# Reading a nanobody interface on ribonuclease VapC

VapC ribonucleases are the toxins of a widespread family of prokaryotic toxin–antitoxin systems.

Target sequence: MITYLVDTSALWHLFRTPGALRPWEGHIAAGVLHLCEPTRAEFLYSATSPSHRDELAEELDALCLLSPVPKNAWRWVDTAQYKLSQRGQHRAAGAIDLLVCATAVHHGHTVLHVDNDFVTVAGVLKEVQQRDVRA

Starting nanobody: EVQLVESGGGLVQAGGSLRLSCAASGFTVDGRSMGWYRQAPGKQRVVVASIDVFGQIEYPDSVKGRFTISRDNAKNTVYLQMNSLKPEDTAVYYCAKILLARGGTAIHWGQGTQVTVSS

The target site was mostly helical. One helix presented S51, H52 and the acidic E55, E58 and E59, beside a largely hydrophobic patch formed by W12, F15, R16 and L56.

Each mutant was built on the best design so far and compared with it. Swaps always refer to the nanobody, which is numbered sequentially rather than by an antibody scheme. All structures and outcomes were computed, and none was tested experimentally.

## 1. F54V

In CDR2, F54 rested against the target's W12, F15, R16 and L56. The mutant scored about level with the starting design and was not kept. Valine retained these contacts except L56, while the binder's D30 and Q56 gained hydrogen bonds to target S49 and the R16 backbone, respectively. An aromatic ring therefore seemed dispensable.

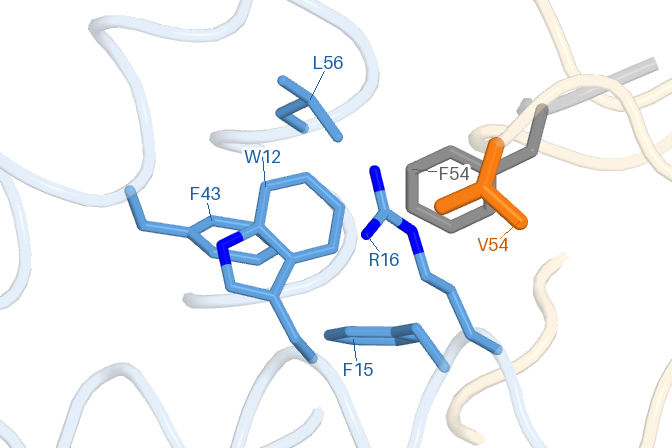
F54V beside target W12, F15, R16 and L56, with the old side chain gray, the new one orange and target residues blue. Dashes in these pictures mark polar contacts in a single prediction; the text follows the consensus of the predictions, so the two can differ.

## 2. I98L/L99R

In CDR3, I98 only grazed target E55 and E59, while L99 lay against E58 and E59. The pair outperformed the starting design in silico and was carried forward. L98 stayed peripheral, but R99 formed salt bridges with target E55, E58 and E59 and reached A62. The binder's R32 gained a hydrogen bond to the target's S51 backbone, and its S33 lost a backbone bond to E55. Placing a positive charge among glutamates probably helped, although neither swap was tested alone.

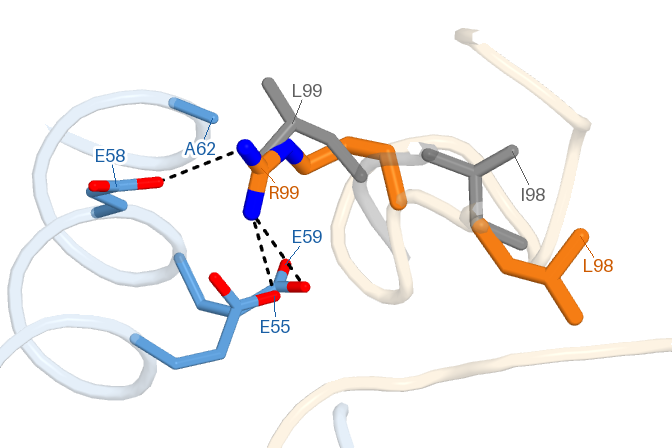
I98L/L99R with target E55, E58, E59 and A62.

## 3. V53S

V53 in CDR2 made a backbone hydrogen bond to target H52 and leaned on E55 and L56. Serine scored below valine and was dropped. The backbone bond survived, but the other contacts disappeared, as did the salt bridge from binder R99 to target E55. In this setting, the smaller side chain may have left the helix less well covered.

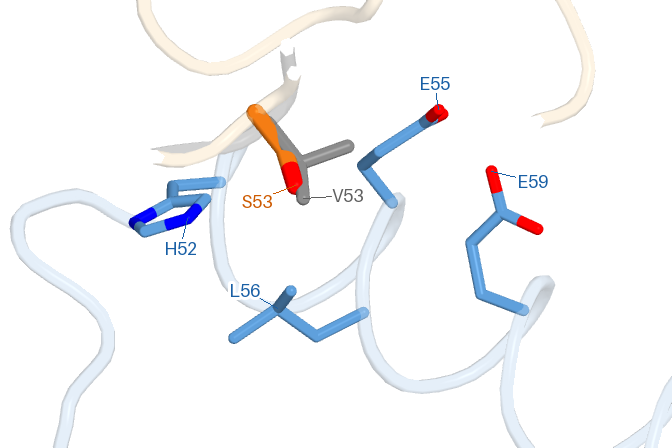
V53S near target H52, E55 and L56.

## 4. R32Y

R32 in CDR1 hydrogen-bonded to target S51 and formed a salt bridge with E55. This mutant was expected to be a far weaker binder, and it could not be placed reliably on the target. Tyrosine carries no positive charge, so losing the ion pair was a plausible cause.

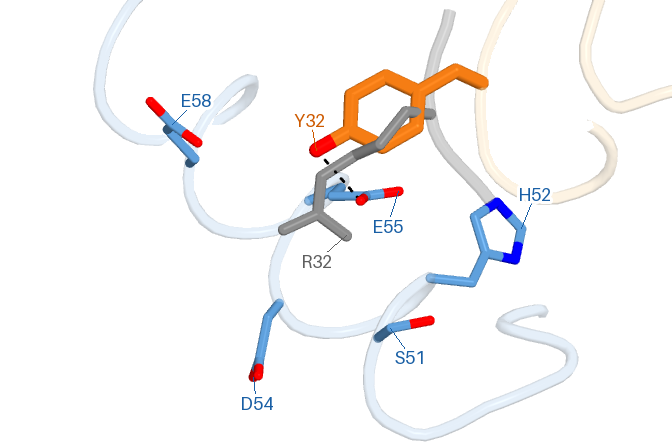
R32Y beside target S51, E55 and E58.

## 5. L98I/A101L

L98 skimmed target E55 and E59, whereas A101 nestled against F15, A62 and L63 and bonded to E59 through its backbone. The mutant was far inferior by the score, with no dependable binding geometry. Leucine may have overfilled a space suited to a methyl group, but its effect was not isolated.

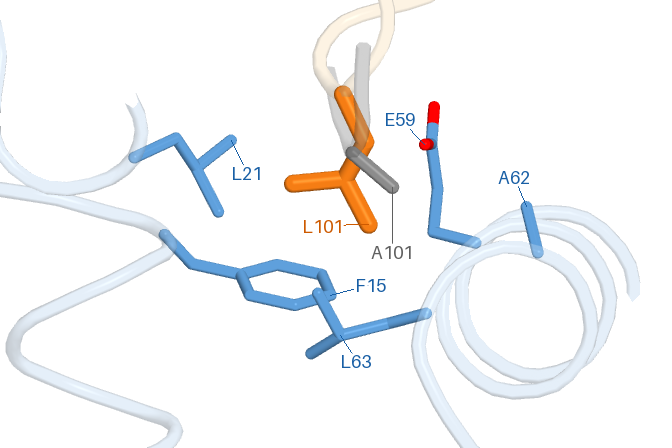
A101L among target F15, E59, A62 and L63.

## 6. F54Y

This swap added a hydroxyl to the ring that met target W12, F15, R16 and L56. It underperformed badly in silico, and its contacts were uncertain. Since valine had been tolerated, the patch seemed to accept a smaller nonpolar group more readily than a longer one with a polar tip.

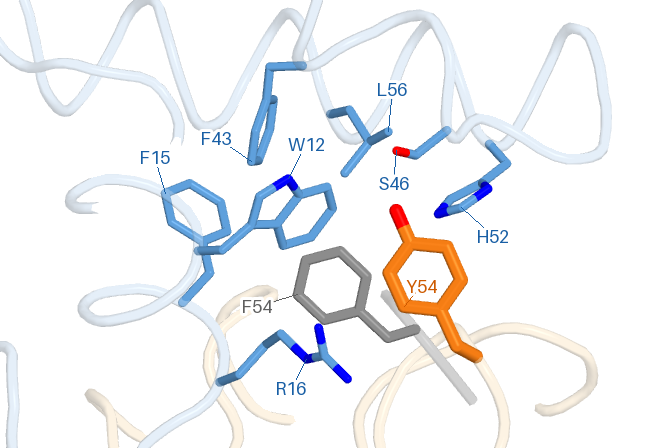
F54Y with target W12, F15, R16 and L56.

## 7. F54R

Arginine replaced the same ring on the target's hydrophobic patch. The mutant scored far below the best design so far and had no trustworthy placement. Burying a charge is costly, and the nearby target R16 may have added repulsion.

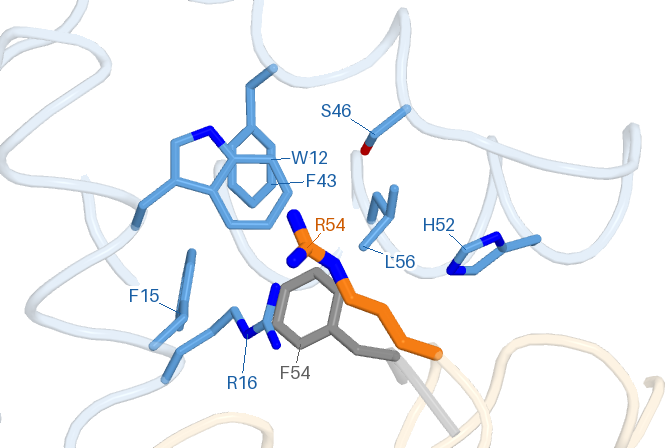
F54R laid onto the earlier design's pose, near target W12, F15, R16 and L56.

## 8. F54Y/A101L

F54 and A101 both touched target F15, the former also meeting W12, R16 and L56, and the latter E59, A62 and L63. Much weaker binding was predicted, without a reliable complex. F54Y alone had already caused a large drop, so the result revealed little about leucine.

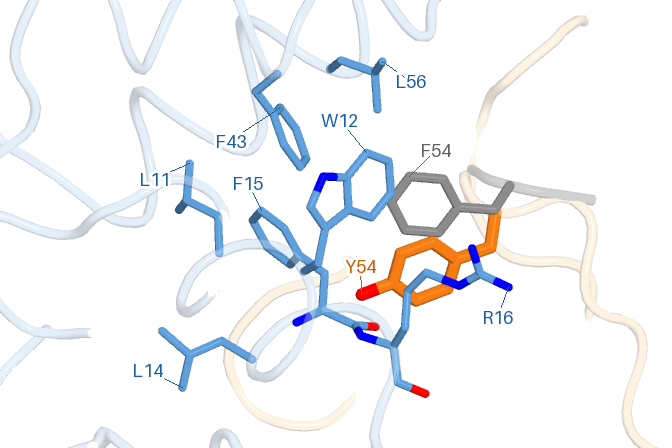
F54Y laid onto the earlier design's pose, beside target W12, F15, R16 and L56.

## 9. G31Y

G31 in CDR1 made only glancing contact with target H52 and E55. By the score, tyrosine was greatly inferior, and the binding mode was unresolved. Glycine may have mattered for the loop's shape, or simply for taking up little room.

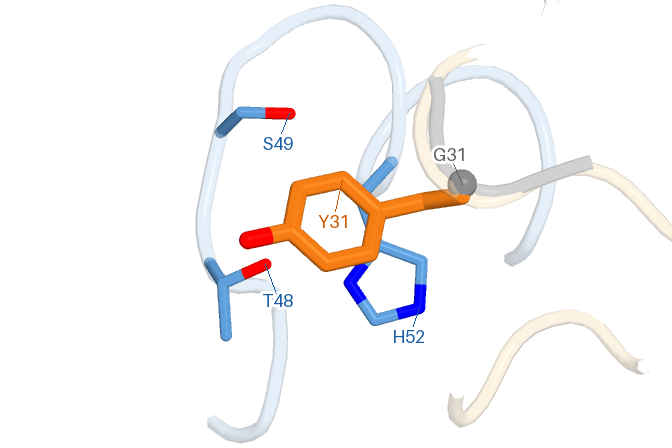
G31Y laid onto the earlier design's pose, near target T48, S49 and H52.

## 10. G31T/R102S

G31 sat at the fringe of target H52 and E55, while R102 in CDR3 touched A62 and hydrogen-bonded to its backbone. The pair underperformed by a wide margin in silico, leaving no credible pose. A preference for glycine would fit both mutants at position 31, though losing the arginine could also have contributed.

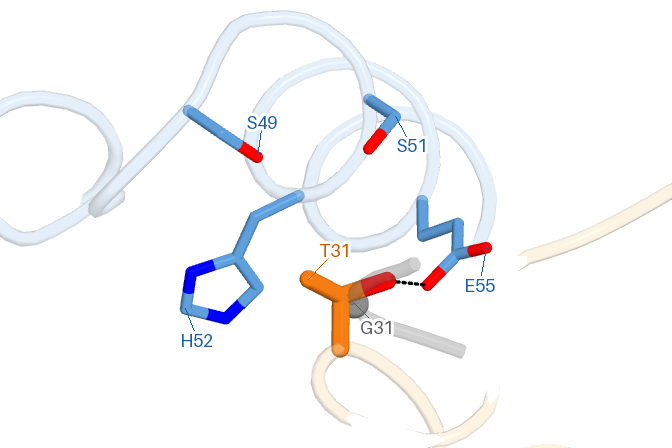
G31T beside target S49, S51, H52 and E55.

## 11. D30S

D30 in CDR1 hydrogen-bonded to target S49 and, through its backbone, to S51. Serine scored far below aspartate, and the nanobody's position became uncertain. The carboxylate may have anchored CDR1 near the start of the target helix in a way that a short hydroxyl side chain could not.

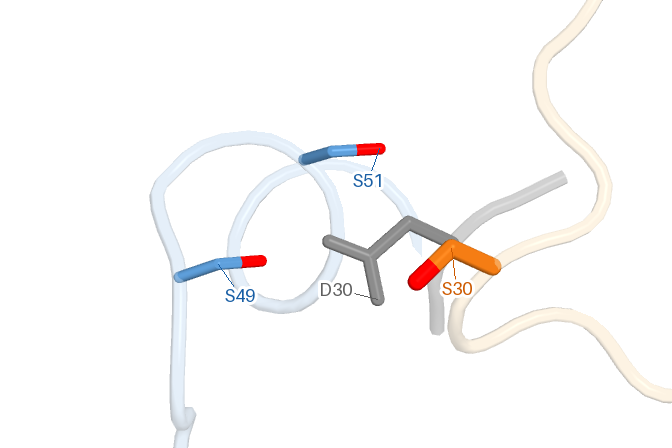
D30S with target S49 and S51.

## 12. T28Y/F54L

T28 in CDR1 brushed target S51, and F54 covered W12, F15, R16 and L56. The mutant was expected to be a much weaker binder, and no contacts could be assigned with confidence. Leucine preserved nonpolar character, so its shape or the added bulk at position 28 might have been responsible.

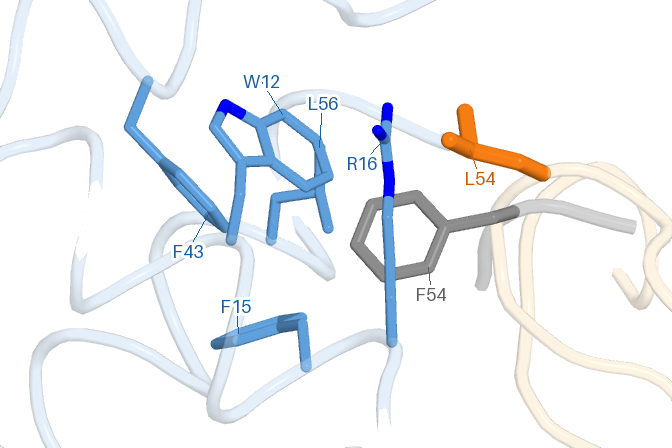
F54L among target W12, F15, R16 and L56.

## 13. V53Y/R102Y

V53 contacted target H52, E55 and L56, while R102 engaged A62. With tyrosine at both positions, the design was far inferior by the score and lacked a convincing pose. Crowding against the helix was possible, but the swaps could not be judged separately.

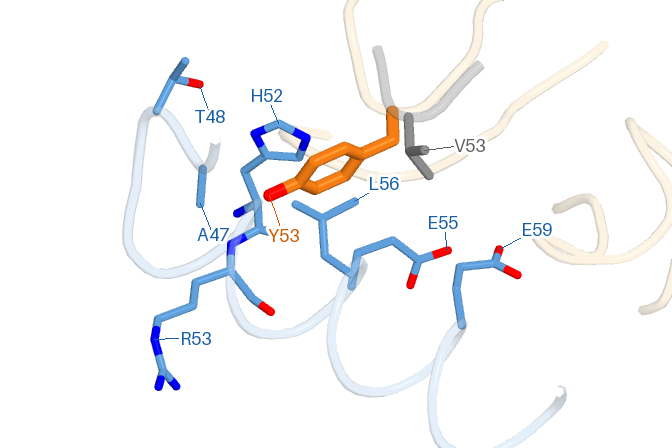
V53Y laid onto the earlier design's pose, near target H52, E55 and L56.

## 14. S33N

In the best design so far, still mutant 2, S33 of CDR1 had only marginal contact with target E55 and E59. Asparagine scored above serine and was kept. N33 restored the backbone hydrogen bond to target E55, and the binder's T28 gained one to S51. Binder R32 lost its bond to the S51 backbone, and A101 lost contact with target F15. On balance, CDR1 appeared better seated.

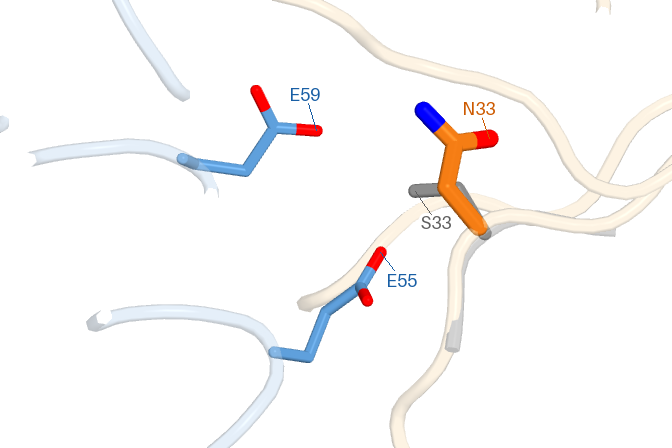
S33N beside target E55 and E59.

## 15. V53S/L98I

V53 still bonded to target H52 and rested on E55 and L56, while L98 hardly reached E55 and E59. This mutant outperformed mutant 14 in silico and became the best design so far. S53 kept only the backbone bond, I98 remained peripheral, and the binder's F54 and L100 lost contact with target F15. However, the side chain of binder N33 now hydrogen-bonded to target E55 and E59.

Serine may have made room for asparagine, which would explain why V53S had not helped in mutant 3. A contribution from L98I could not be excluded.

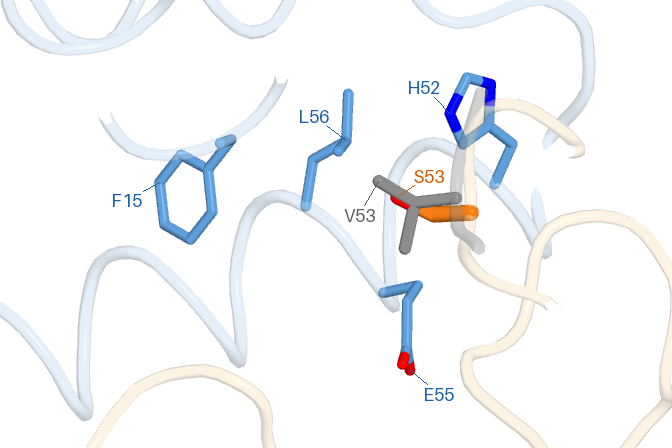
V53S with target F15, H52, E55 and L56.

## 16. S53D/R99K

The backbone of S53 bonded to target H52, and R99 paired with E55, E58 and E59. The mutant scored far below the best design so far, with no reliable arrangement of the chains. Aspartate may have been repelled by the acidic helix, and lysine may have bridged the glutamates less well than arginine's broad guanidinium group.

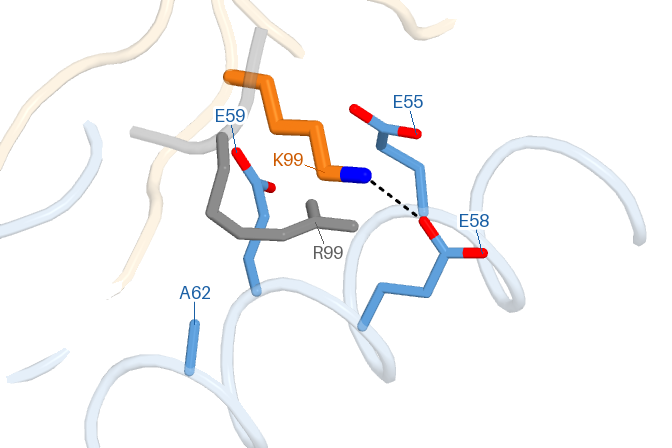
R99K near target E55, E58, E59 and A62.

## 17. F54N/R102D

F54 now lay against target W12, R16, H52 and L56, and R102 bonded to the A62 backbone. Binding was predicted to be far weaker, and the pose shifted. N54 merely grazed target T48 and S49, while D102 hydrogen-bonded to the backbone of L14, G19, A20 and L21. Binder L100 gained packing contacts, but T28 and D30 lost their hydrogen bonds. The new contacts apparently did not compensate, and either swap could have driven the move.

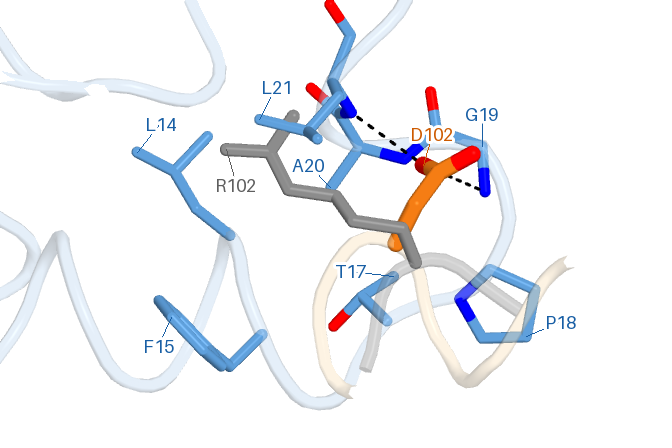
R102D near target L14, G19, A20 and L21, with the old binder laid onto the new pose.

## 18. D30T/R99K

D30 held target S49 and S51, while R99 bridged E55, E58 and E59. The pair underperformed severely in silico and gave no dependable interface. Losing the carboxylate echoed D30S and might have been enough, so the cost of lysine remained unknown.

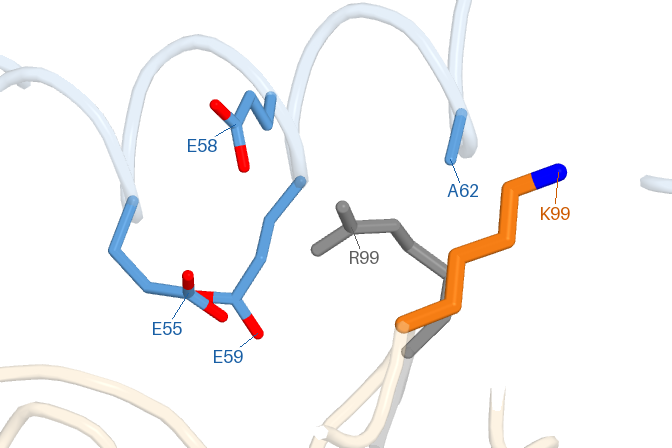
R99K beside target E55, E58, E59 and A62.

## What this target wants from a binder

The overall best was mutant 15, which scored far above the start and had a confidently predicted interface. It carried S33N/V53S/L99R, position 98 having returned to isoleucine.

Final nanobody: EVQLVESGGGLVQAGGSLRLSCAASGFTVDGRNMGWYRQAPGKQRVVVASIDSFGQIEYPDSVKGRFTISRDNAKNTVYLQMNSLKPEDTAVYYCAKIRLARGGTAIHWGQGTQVTVSS

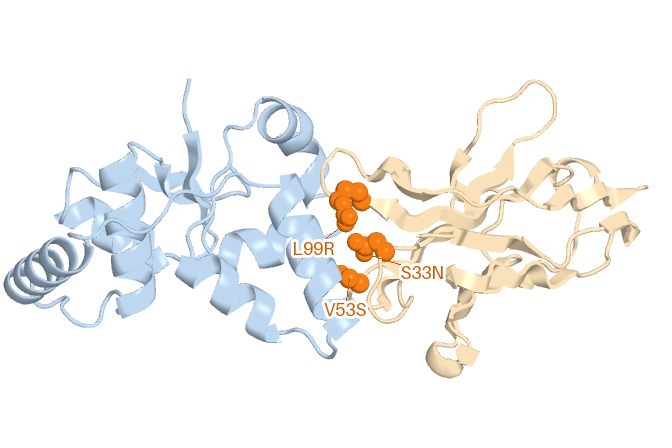
The whole final complex, with the target pale blue, the binder pale orange and the side chains of S33N/V53S/L99R as orange spheres.

The predictions favored positive charges and hydrogen-bond donors facing the target's E55, E58 and E59, supplied by the binder's R32, N33, K97 and R99. They also favored aspartate at binder position 30, beside target S49 and S51, and a nonpolar side chain at 54, where valine matched phenylalanine in the starting design. Position 53 suited a small residue, with serine favored only alongside N33 and I98. The backbone of binder L100 and A101 added hydrogen bonds to target E59.

The predictions argued against tyrosine at 31 or 32, serine at 30, and tyrosine or arginine at 54. Bulk at 28, 53 or 101, aspartate at 53, lysine at 99 and replacements of R102 also accompanied large drops, but only in paired swaps, so those warnings were less certain.